Target, a YlbF family regulator from Clostridia (possibly one domain of it): MSVSERAYELAKTLRESEEYRKYAEAKEKLQKDEENANMLQEFRRKQIELQIAEMAGEDIENCLEQLESIYQVLSMNPVVNEFLTAEYRLARLMTDVNRIIGEALDLWIDLDYVKKYMN

Starting binder, a nanobody: QVQLVESGGGLVQTGDSLRLSCAASGRTILVFHMGWFRQAPGKERELVAAIFAVNGEAYYADFAKGRFTISRDNAKNMLYLRMSSLKPEDTAVYYCAATMRTTFSTSSESWSYWGQGTQVTVSS

The two are predicted to dock like this:
Amino acid sequence: MSVSERAYELAKTLRESEEYRKYAEAKEKLQKDEENANMLQEFRRKQIELQIAEMAGEDIENCLEQLESIYQVLSMNPVVNEFLTAEYRLARLMTDVNRIIGEALDLWIDLDYVKKYMN
Amino acid sequence: QVQLVESGGGLVQTGDSLRLSCAASGRTILVFHMGWFRQAPGKERELVAAIFAVNGEAYYADFAKGRFTISRDNAKNMLYLRMSSLKPEDTAVYYCAATMRTTFSTSSESWSYWGQGTQVTVSS
Repeated sequence: MSVSERAYELAKTLRESEEYRKYAEAKEKLQKDEENANMLQEFRRKQIELQIAEMAGEDIENCLEQLESIYQVLSMNPVVNEFLTAEYRLARLMTDVNRIIGEALDLWIDLDYVKKYMN
Repeated sequence: QVQLVESGGGLVQTGDSLRLSCAASGRTILVFHMGWFRQAPGKERELVAAIFAVNGEAYYADFAKGRFTISRDNAKNMLYLRMSSLKPEDTAVYYCAATMRTTFSTSSESWSYWGQGTQVTVSS
């Protein structure tokens, strides 16, 4: 069986995982109510604004205040809360998958070692 | 602007317990994912434990499971790491960190705010 065939099997297994099923379910619930979906989109937009402001060295206090206000409202919304929790857990699973692959291939490249011996 | 200051580090013996504290100022930590990283001499900074802002769910690296407990007190604006059954390999500088990113990451580059670090040294 090829690497590609094994990768498709992994993708299928991930799609059938508890983490993905909870994520897909929570996403469907979120999308049924446009207000909930818009609220999450606004939060994401503000996160991007903050990241850009940080990179530019700008004053970020106003962005942080706005994010705090939005987050407090989001955290009390059970549909959005469920989605964010499911998204977090799926991300943890993906981190585990990447770690397993990296360890199996000895791809844990010590950056200090690489810089020291490759320059 | 969020400022993080760690305390509670020191020299302890193998098997001891130690509680690290991280005082946050300038802004409430309520909306941040909070975490503890550590860096041993000659090694990369690695995630020890994290607390998810939304529901307070904790993550622990494998070496920390069963020995370390992360917690936070939003009212006091504090993050804690209780470490028990300490080993010489736990010797490191421990850093408090925070981010508003909602996706999980063990990479230090995904975390926005950092304390100065507190030294923990575990002797045999």

The site is helical. The binder's CDR1 loop meets target Glu61, Leu64, Glu68 and Tyr71, CDR2 lies along the stretch from Tyr71 to Arg92, and CDR3 reaches from Phe43 and Arg44 across to Thr95. Numbering runs sequentially along each chain, not by an antibody scheme.

All structures and outcomes here are computed, not measured. Each trial is compared with the parent sequence, the best design so far, and every swap is in the binder.

Q: Is R101F likely to make the binder stickier toward the target?

A: No, likely unchanged. Arg101 only grazes target Gln47 and Gln51. Phenylalanine rests against Gln51, while binder Val54 loses its backbone hydrogen bond to target Tyr71. The changes may offset each other, and the parent sequence stays.

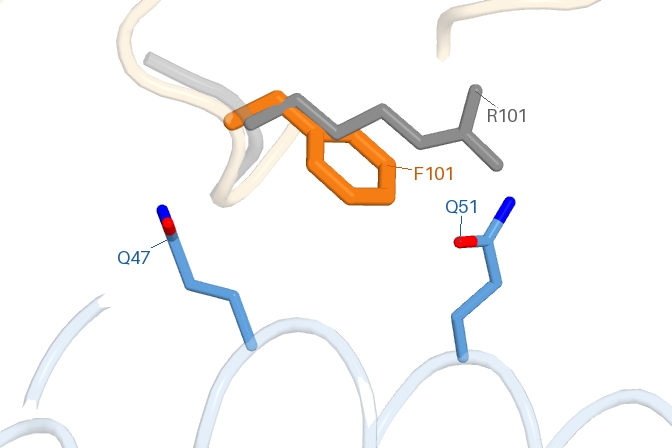
R101F beside target Gln47 and Gln51, with the old side chain gray, the new one orange and target residues blue. Only one of the repeated predictions is pictured each time, with dashes for its possible hydrogen bonds; the text counts only contacts that most of the models share.

Q: Is the T103Y variant predicted to bind better, worse or the same?

A: Much worse. Thr103 just brushes target Glu87, and with tyrosine there the binder has no reliable pose. A rigid ring may fit poorly here, though the contacts cannot confirm that.

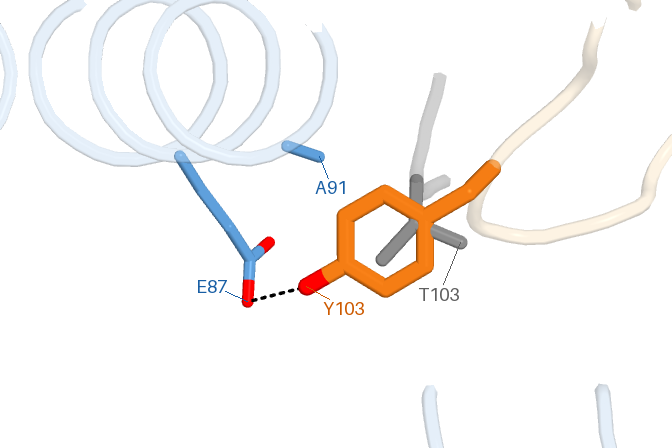
T103Y near target Glu87 and Ala91.

Q: Does L30W+S112V+Y113N raise predicted binding?

A: No, it falls sharply, with no dependable pose. Leu30 and Ser112 hardly reach the target, but Tyr113 hydrogen-bonds to target Glu54 and lies against Ile60. Asparagine may be too short for both jobs, although any of the swaps could be responsible.

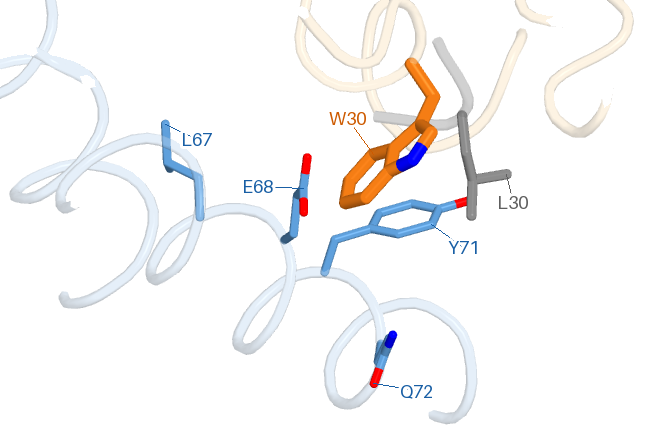
L30W near target Leu67, Glu68 and Tyr71.

Q: Would dropping R27L+F32I+N55F mean missing a better predicted binder?

A: No, expected binding declines steeply, and placement becomes uncertain. Arg27 forms salt bridges with target Glu61 and Glu68, which uncharged leucine cannot do. That is a plausible cost, but Phe32 and Asn55, both in faint contact, change too.

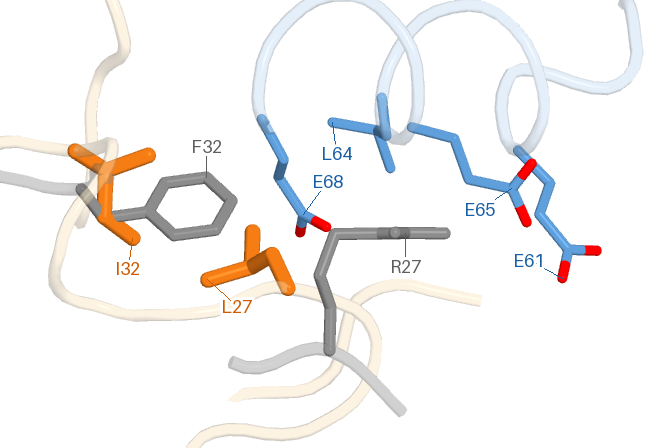
R27L and F32I near target Glu61, Leu64 and Glu68.

Q: Does M100F+T102P+T106S improve or spoil modelled binding?

A: It spoils it badly, leaving no trustworthy pose. Met100 makes a backbone hydrogen bond to target Gln47 and touches Leu67. Thr102 meets target Phe43 and hydrogen-bonds to Arg44, while Thr106 skims Thr95. Proline lacks a hydroxyl and constrains the loop, so it is one suspect.

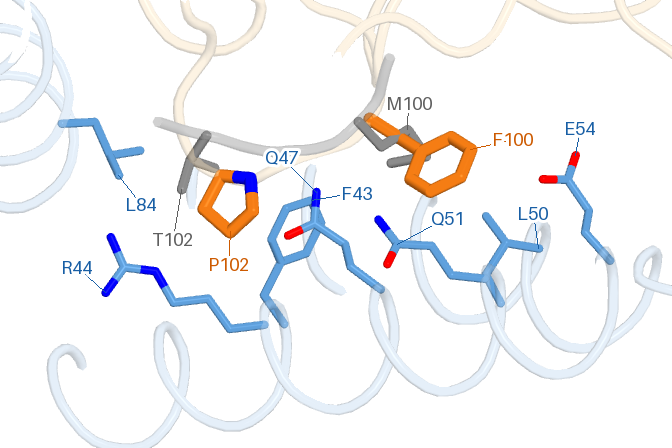
M100F and T102P near target Phe43, Arg44 and Gln47.

Q: Is A58Y+T102V+S112V a predicted help, a hindrance or neither?

A: A major hindrance, again without a settled pose. Ala58 and Ser112 are marginal contacts. Valine mimics the shape of Thr102 but lacks a hydroxyl to bond with target Arg44, which may matter, though this trial does not isolate it.

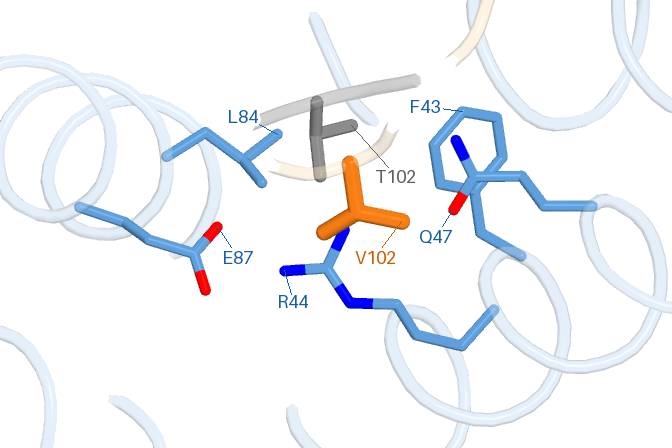
T102V laid onto the earlier design's pose, near target Phe43 and Arg44.

Q: Is V54A+T102G+Y113H likely to make the binder stickier?

A: No, likely far less sticky, and no convincing pose emerges. Val54 nestles against target Tyr71, Asn81 and Leu84, where alanine offers less surface. Glycine removes the Thr102 hydroxyl, and histidine alters the contact with target Glu54 and Ile60. The blame cannot be divided, and the starting design remains the parent sequence.

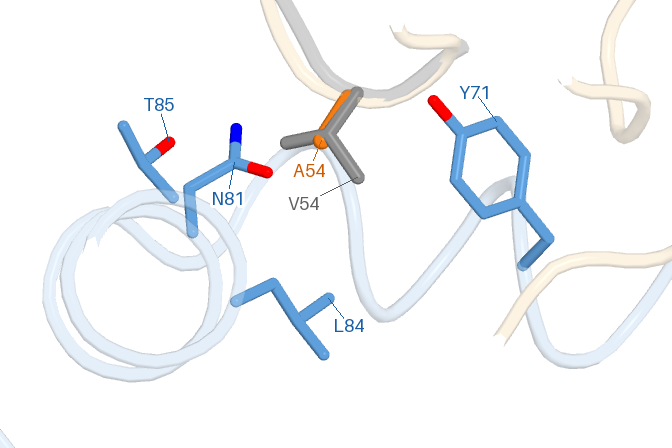
V54A near target Tyr71, Asn81 and Leu84.

Q: Is the V31I variant predicted to be better, worse or the same?

A: Better, and it becomes the parent sequence. Isoleucine touches target Glu68 and Tyr71 just as valine does, so its extra carbon may act by adjusting the fit nearby. Binder Leu30 now meets target Tyr71, Met100 meets target Phe43, and the Ala58 backbone bonds to target Arg92. Val54 loses its backbone bond to Tyr71.

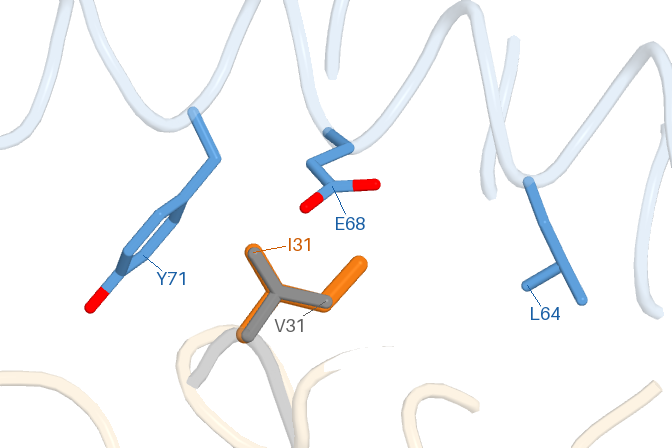
V31I beside target Leu64, Glu68 and Tyr71.

Q: Does I29S+T103I+T106D raise predicted binding?

A: Yes, it goes up, and all three swaps carry forward. Ile29 has no stable contact, whereas serine hydrogen-bonds to target Glu68. In this parent sequence, Thr103 bonds to target Glu87 and touches Tyr88, while isoleucine simply leans on Glu87. Asp106 settles against target Thr95.

The pose also shifts, bringing binder Leu30 onto target Phe43 and Leu67 and taking Ile31 off Glu68 and Tyr71. The new polar bond and hydrophobic packing could both help, but no swap earns sole credit.

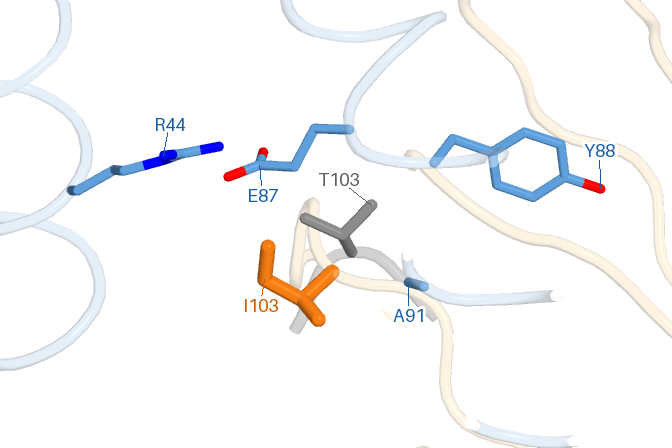
T103I near target Glu87, Tyr88 and Ala91.

Q: Would dropping H33Q+T102S+S112G mean missing a better predicted binder?

A: Yes, it is expected to bind better and becomes the parent sequence. Gln33 lies against target Tyr88, as histidine does. Ser102 gives up threonine's contact with target Leu84 but keeps the bond to Arg44, consistent with the hydroxyl being the useful part. Position 112 has no lasting contact either way. Binder Phe52 regains a contact with target Thr85, but the gain has no clear explanation.

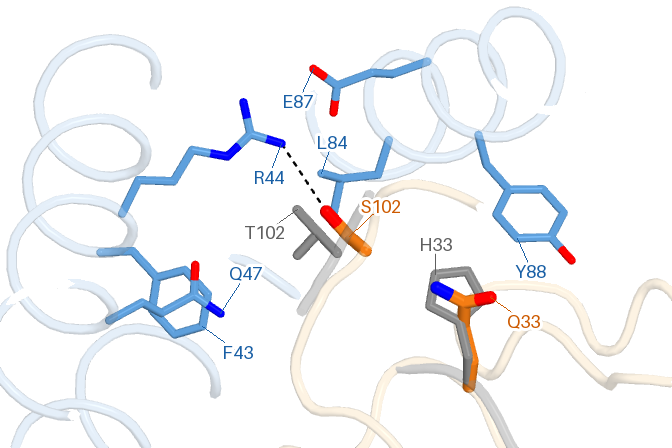
T102S and H33Q near target Arg44, Leu84 and Tyr88.

Q: Does Y59Q+M100K+S110D improve or spoil modelled binding?

A: It seems to do neither, so it is not kept. Lys100 preserves methionine's packing on target Leu50 and the backbone bond to Gln47. Gln59 adds a hydrogen bond to target Arg92, but binder Glu57 loses its salt bridge there, perhaps cancelling the benefit. Position 110 stays clear of the target.

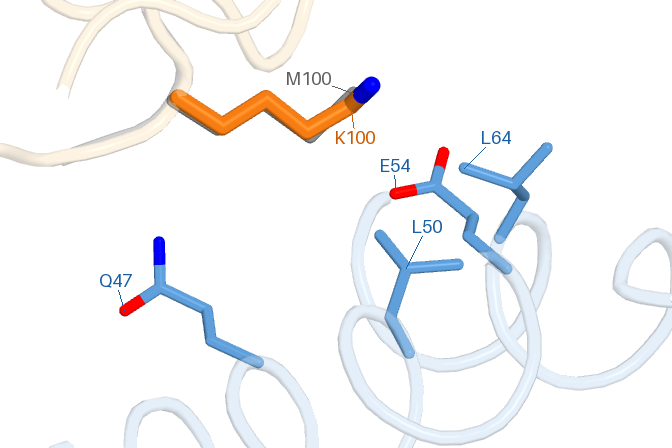
M100K near target Gln47 and Leu50.

Q: Is S29T+Y59D+E109D a predicted help, a hindrance or neither?

A: Neither, really, and the parent sequence stands. Thr29 keeps the bond to target Glu68. Where Tyr59 merely rests on target Arg92, aspartate forms a salt bridge and also bonds to Tyr88. However, binder Asp109 sits near the like charge of target Asp112, and binder Asp62 loses its bridge to target Arg99, so the changes may balance.

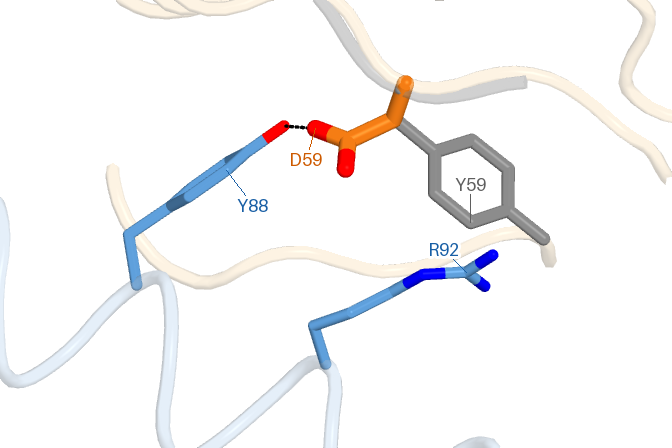
Y59D beside target Tyr88 and Arg92.

Q: Is F32W+Q33I+A58W likely to make the binder stickier?

A: No, likely much less sticky. Phe32 now sits against target Phe43 and Tyr71, and tryptophan keeps both while adding Leu84. Ile33 still meets target Tyr88, and Trp58 finds no steady partner. Binder Leu30 loses target Phe43, possibly through crowding, but the contacts explain little of so large a fall.

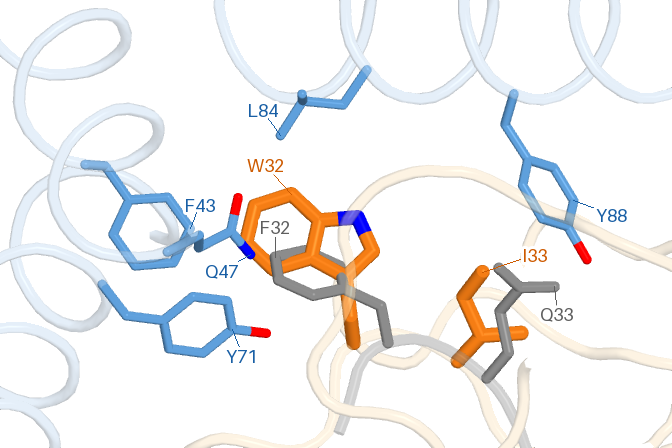
F32W and Q33I near target Phe43, Tyr71 and Tyr88.

Q: Is the F32L variant predicted to be better, worse or the same?

A: Much worse. Leucine keeps target Tyr71 but loses Phe43. This lone swap suggests that hydrophobicity is not enough, and that phenylalanine's ring is well sized to span the two aromatic residues.

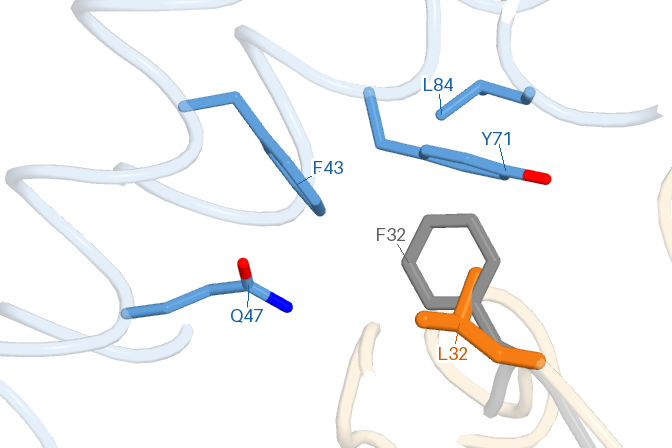
F32L near target Phe43 and Tyr71.

Q: Does R27K raise predicted binding?

A: No, it stays about the same, and arginine is retained. Lysine reproduces the salt bridges to target Glu61 and Glu68 and the packing on Leu64. Either long, positive side chain appears to suit this acidic patch.

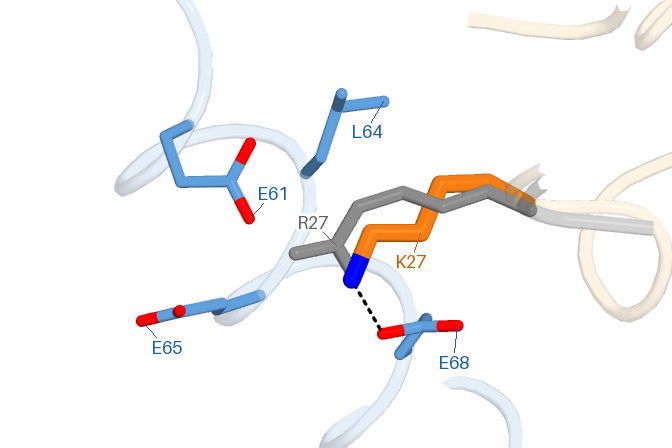
R27K near target Glu61, Leu64 and Glu68.

Q: Would dropping I103R mean missing a better predicted binder?

A: No, it is expected to bind about the same, so isoleucine stays. Arginine still touches target Glu87 and extends to Met118 and Asn119, bonding to the Met118 backbone. Meanwhile, binder Asp62 loses its bridge to target Arg99. A long, flexible side chain apparently fits here without a net benefit.

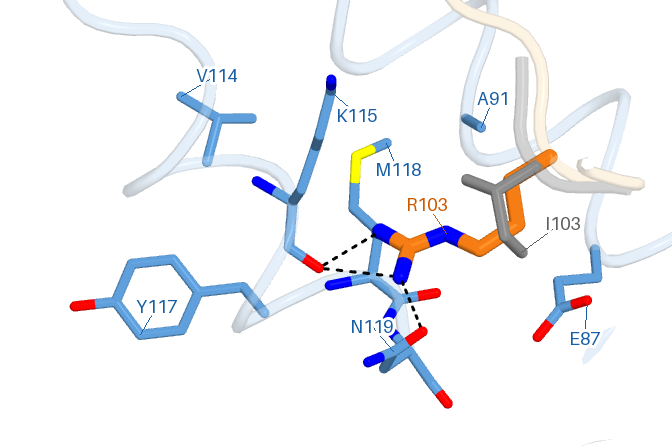
I103R near target Glu87, Met118 and Asn119.

Q: Does F52L+F104W+E109G improve or spoil modelled binding?

A: It spoils it severely. Leu52 keeps target Thr85 and Tyr88 but loses Leu84. Trp104 keeps target Tyr88, Ala91 and Arg92 but loses Thr95. Position 109 makes no steady contact. Farther off, binder Leu30 and Phe32 both leave target Phe43, and Phe32 trades Tyr71 for Tyr88. Resizing the two phenylalanines may disturb packing across the interface, though neither swap is tested alone.

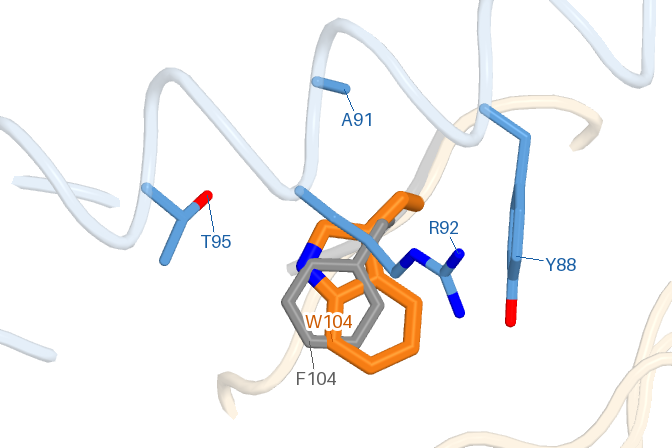
F104W near target Tyr88, Ala91, Arg92 and Thr95.

Q: Is L30H+Y59R+E109V a predicted help, a hindrance or neither?

A: A serious hindrance, with no credible pose. Leu30 fits against target Phe43, Leu67 and Glu68, a largely greasy spot that may not suit polar histidine. Arg59 would put a positive charge beside target Arg92. Either could hurt, and an effect of replacing the noncontacting Glu109 cannot be excluded.

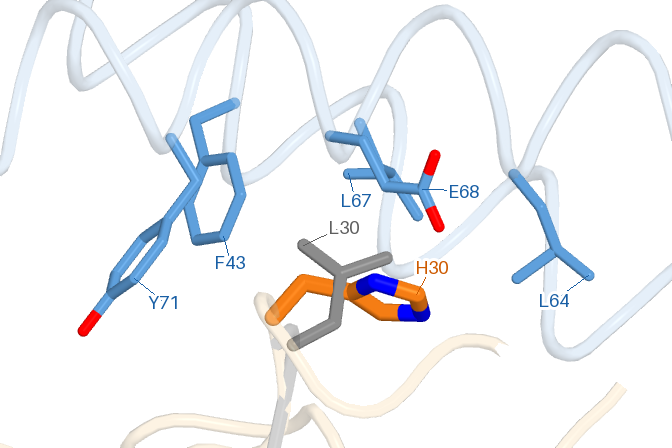
L30H near target Phe43, Leu67 and Glu68.

The best design overall carries I29S+V31I+H33Q+T102S+T103I+T106D+S112G. It is predicted to bind far better than the starting design, with a confidently modelled interface.

Final binder: QVQLVESGGGLVQTGDSLRLSCAASGRTSLIFQMGWFRQAPGKERELVAAIFAVNGEAYYADFAKGRFTISRDNAKNMLYLRMSSLKPEDTAVYYCAATMRSIFSDSSESWGYWGQGTQVTVSS

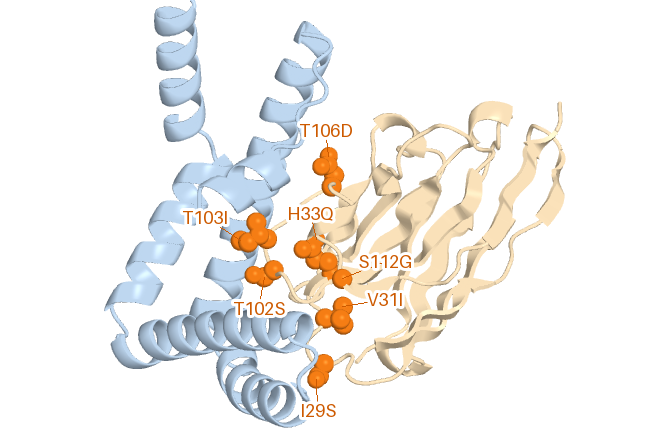
The final complex, with the target pale blue, the binder pale orange and side chains that differ from the start as orange spheres.

For this target, the predictions favor closely fitted hydrophobic side chains supported by polar contacts. Binder Leu30 and Phe32 cover target Phe43, Leu67 and Tyr71, with the clearest evidence for Phe32. Binder Phe52, Val54 and Phe104 cover the helical face from target Asn81 to Thr95. Isoleucine is favored over valine at binder position 31, although its direct contacts do not persist.

The modelled polar contacts call for arginine or lysine at binder position 27, facing target Glu61 and Glu68, and small hydroxyl side chains at 29 and 102, facing target Glu68 and Arg44. Acidic binder residues Glu57 and Asp62 complement target Arg89, Arg92 and Arg99. Binder positions 59, 100 and 103 tolerate some variety, but extra contacts there do not ensure better predicted binding.

The predictions argue against leucine at binder position 32 and, as tested in the starting design, tyrosine at 103. More tentatively, since these changes come in groups, they discourage removing the charge at 27 or the hydroxyl at 102, resizing the contacting phenylalanines, placing a positive charge beside target Arg92, and loosening the packing on target Phe43.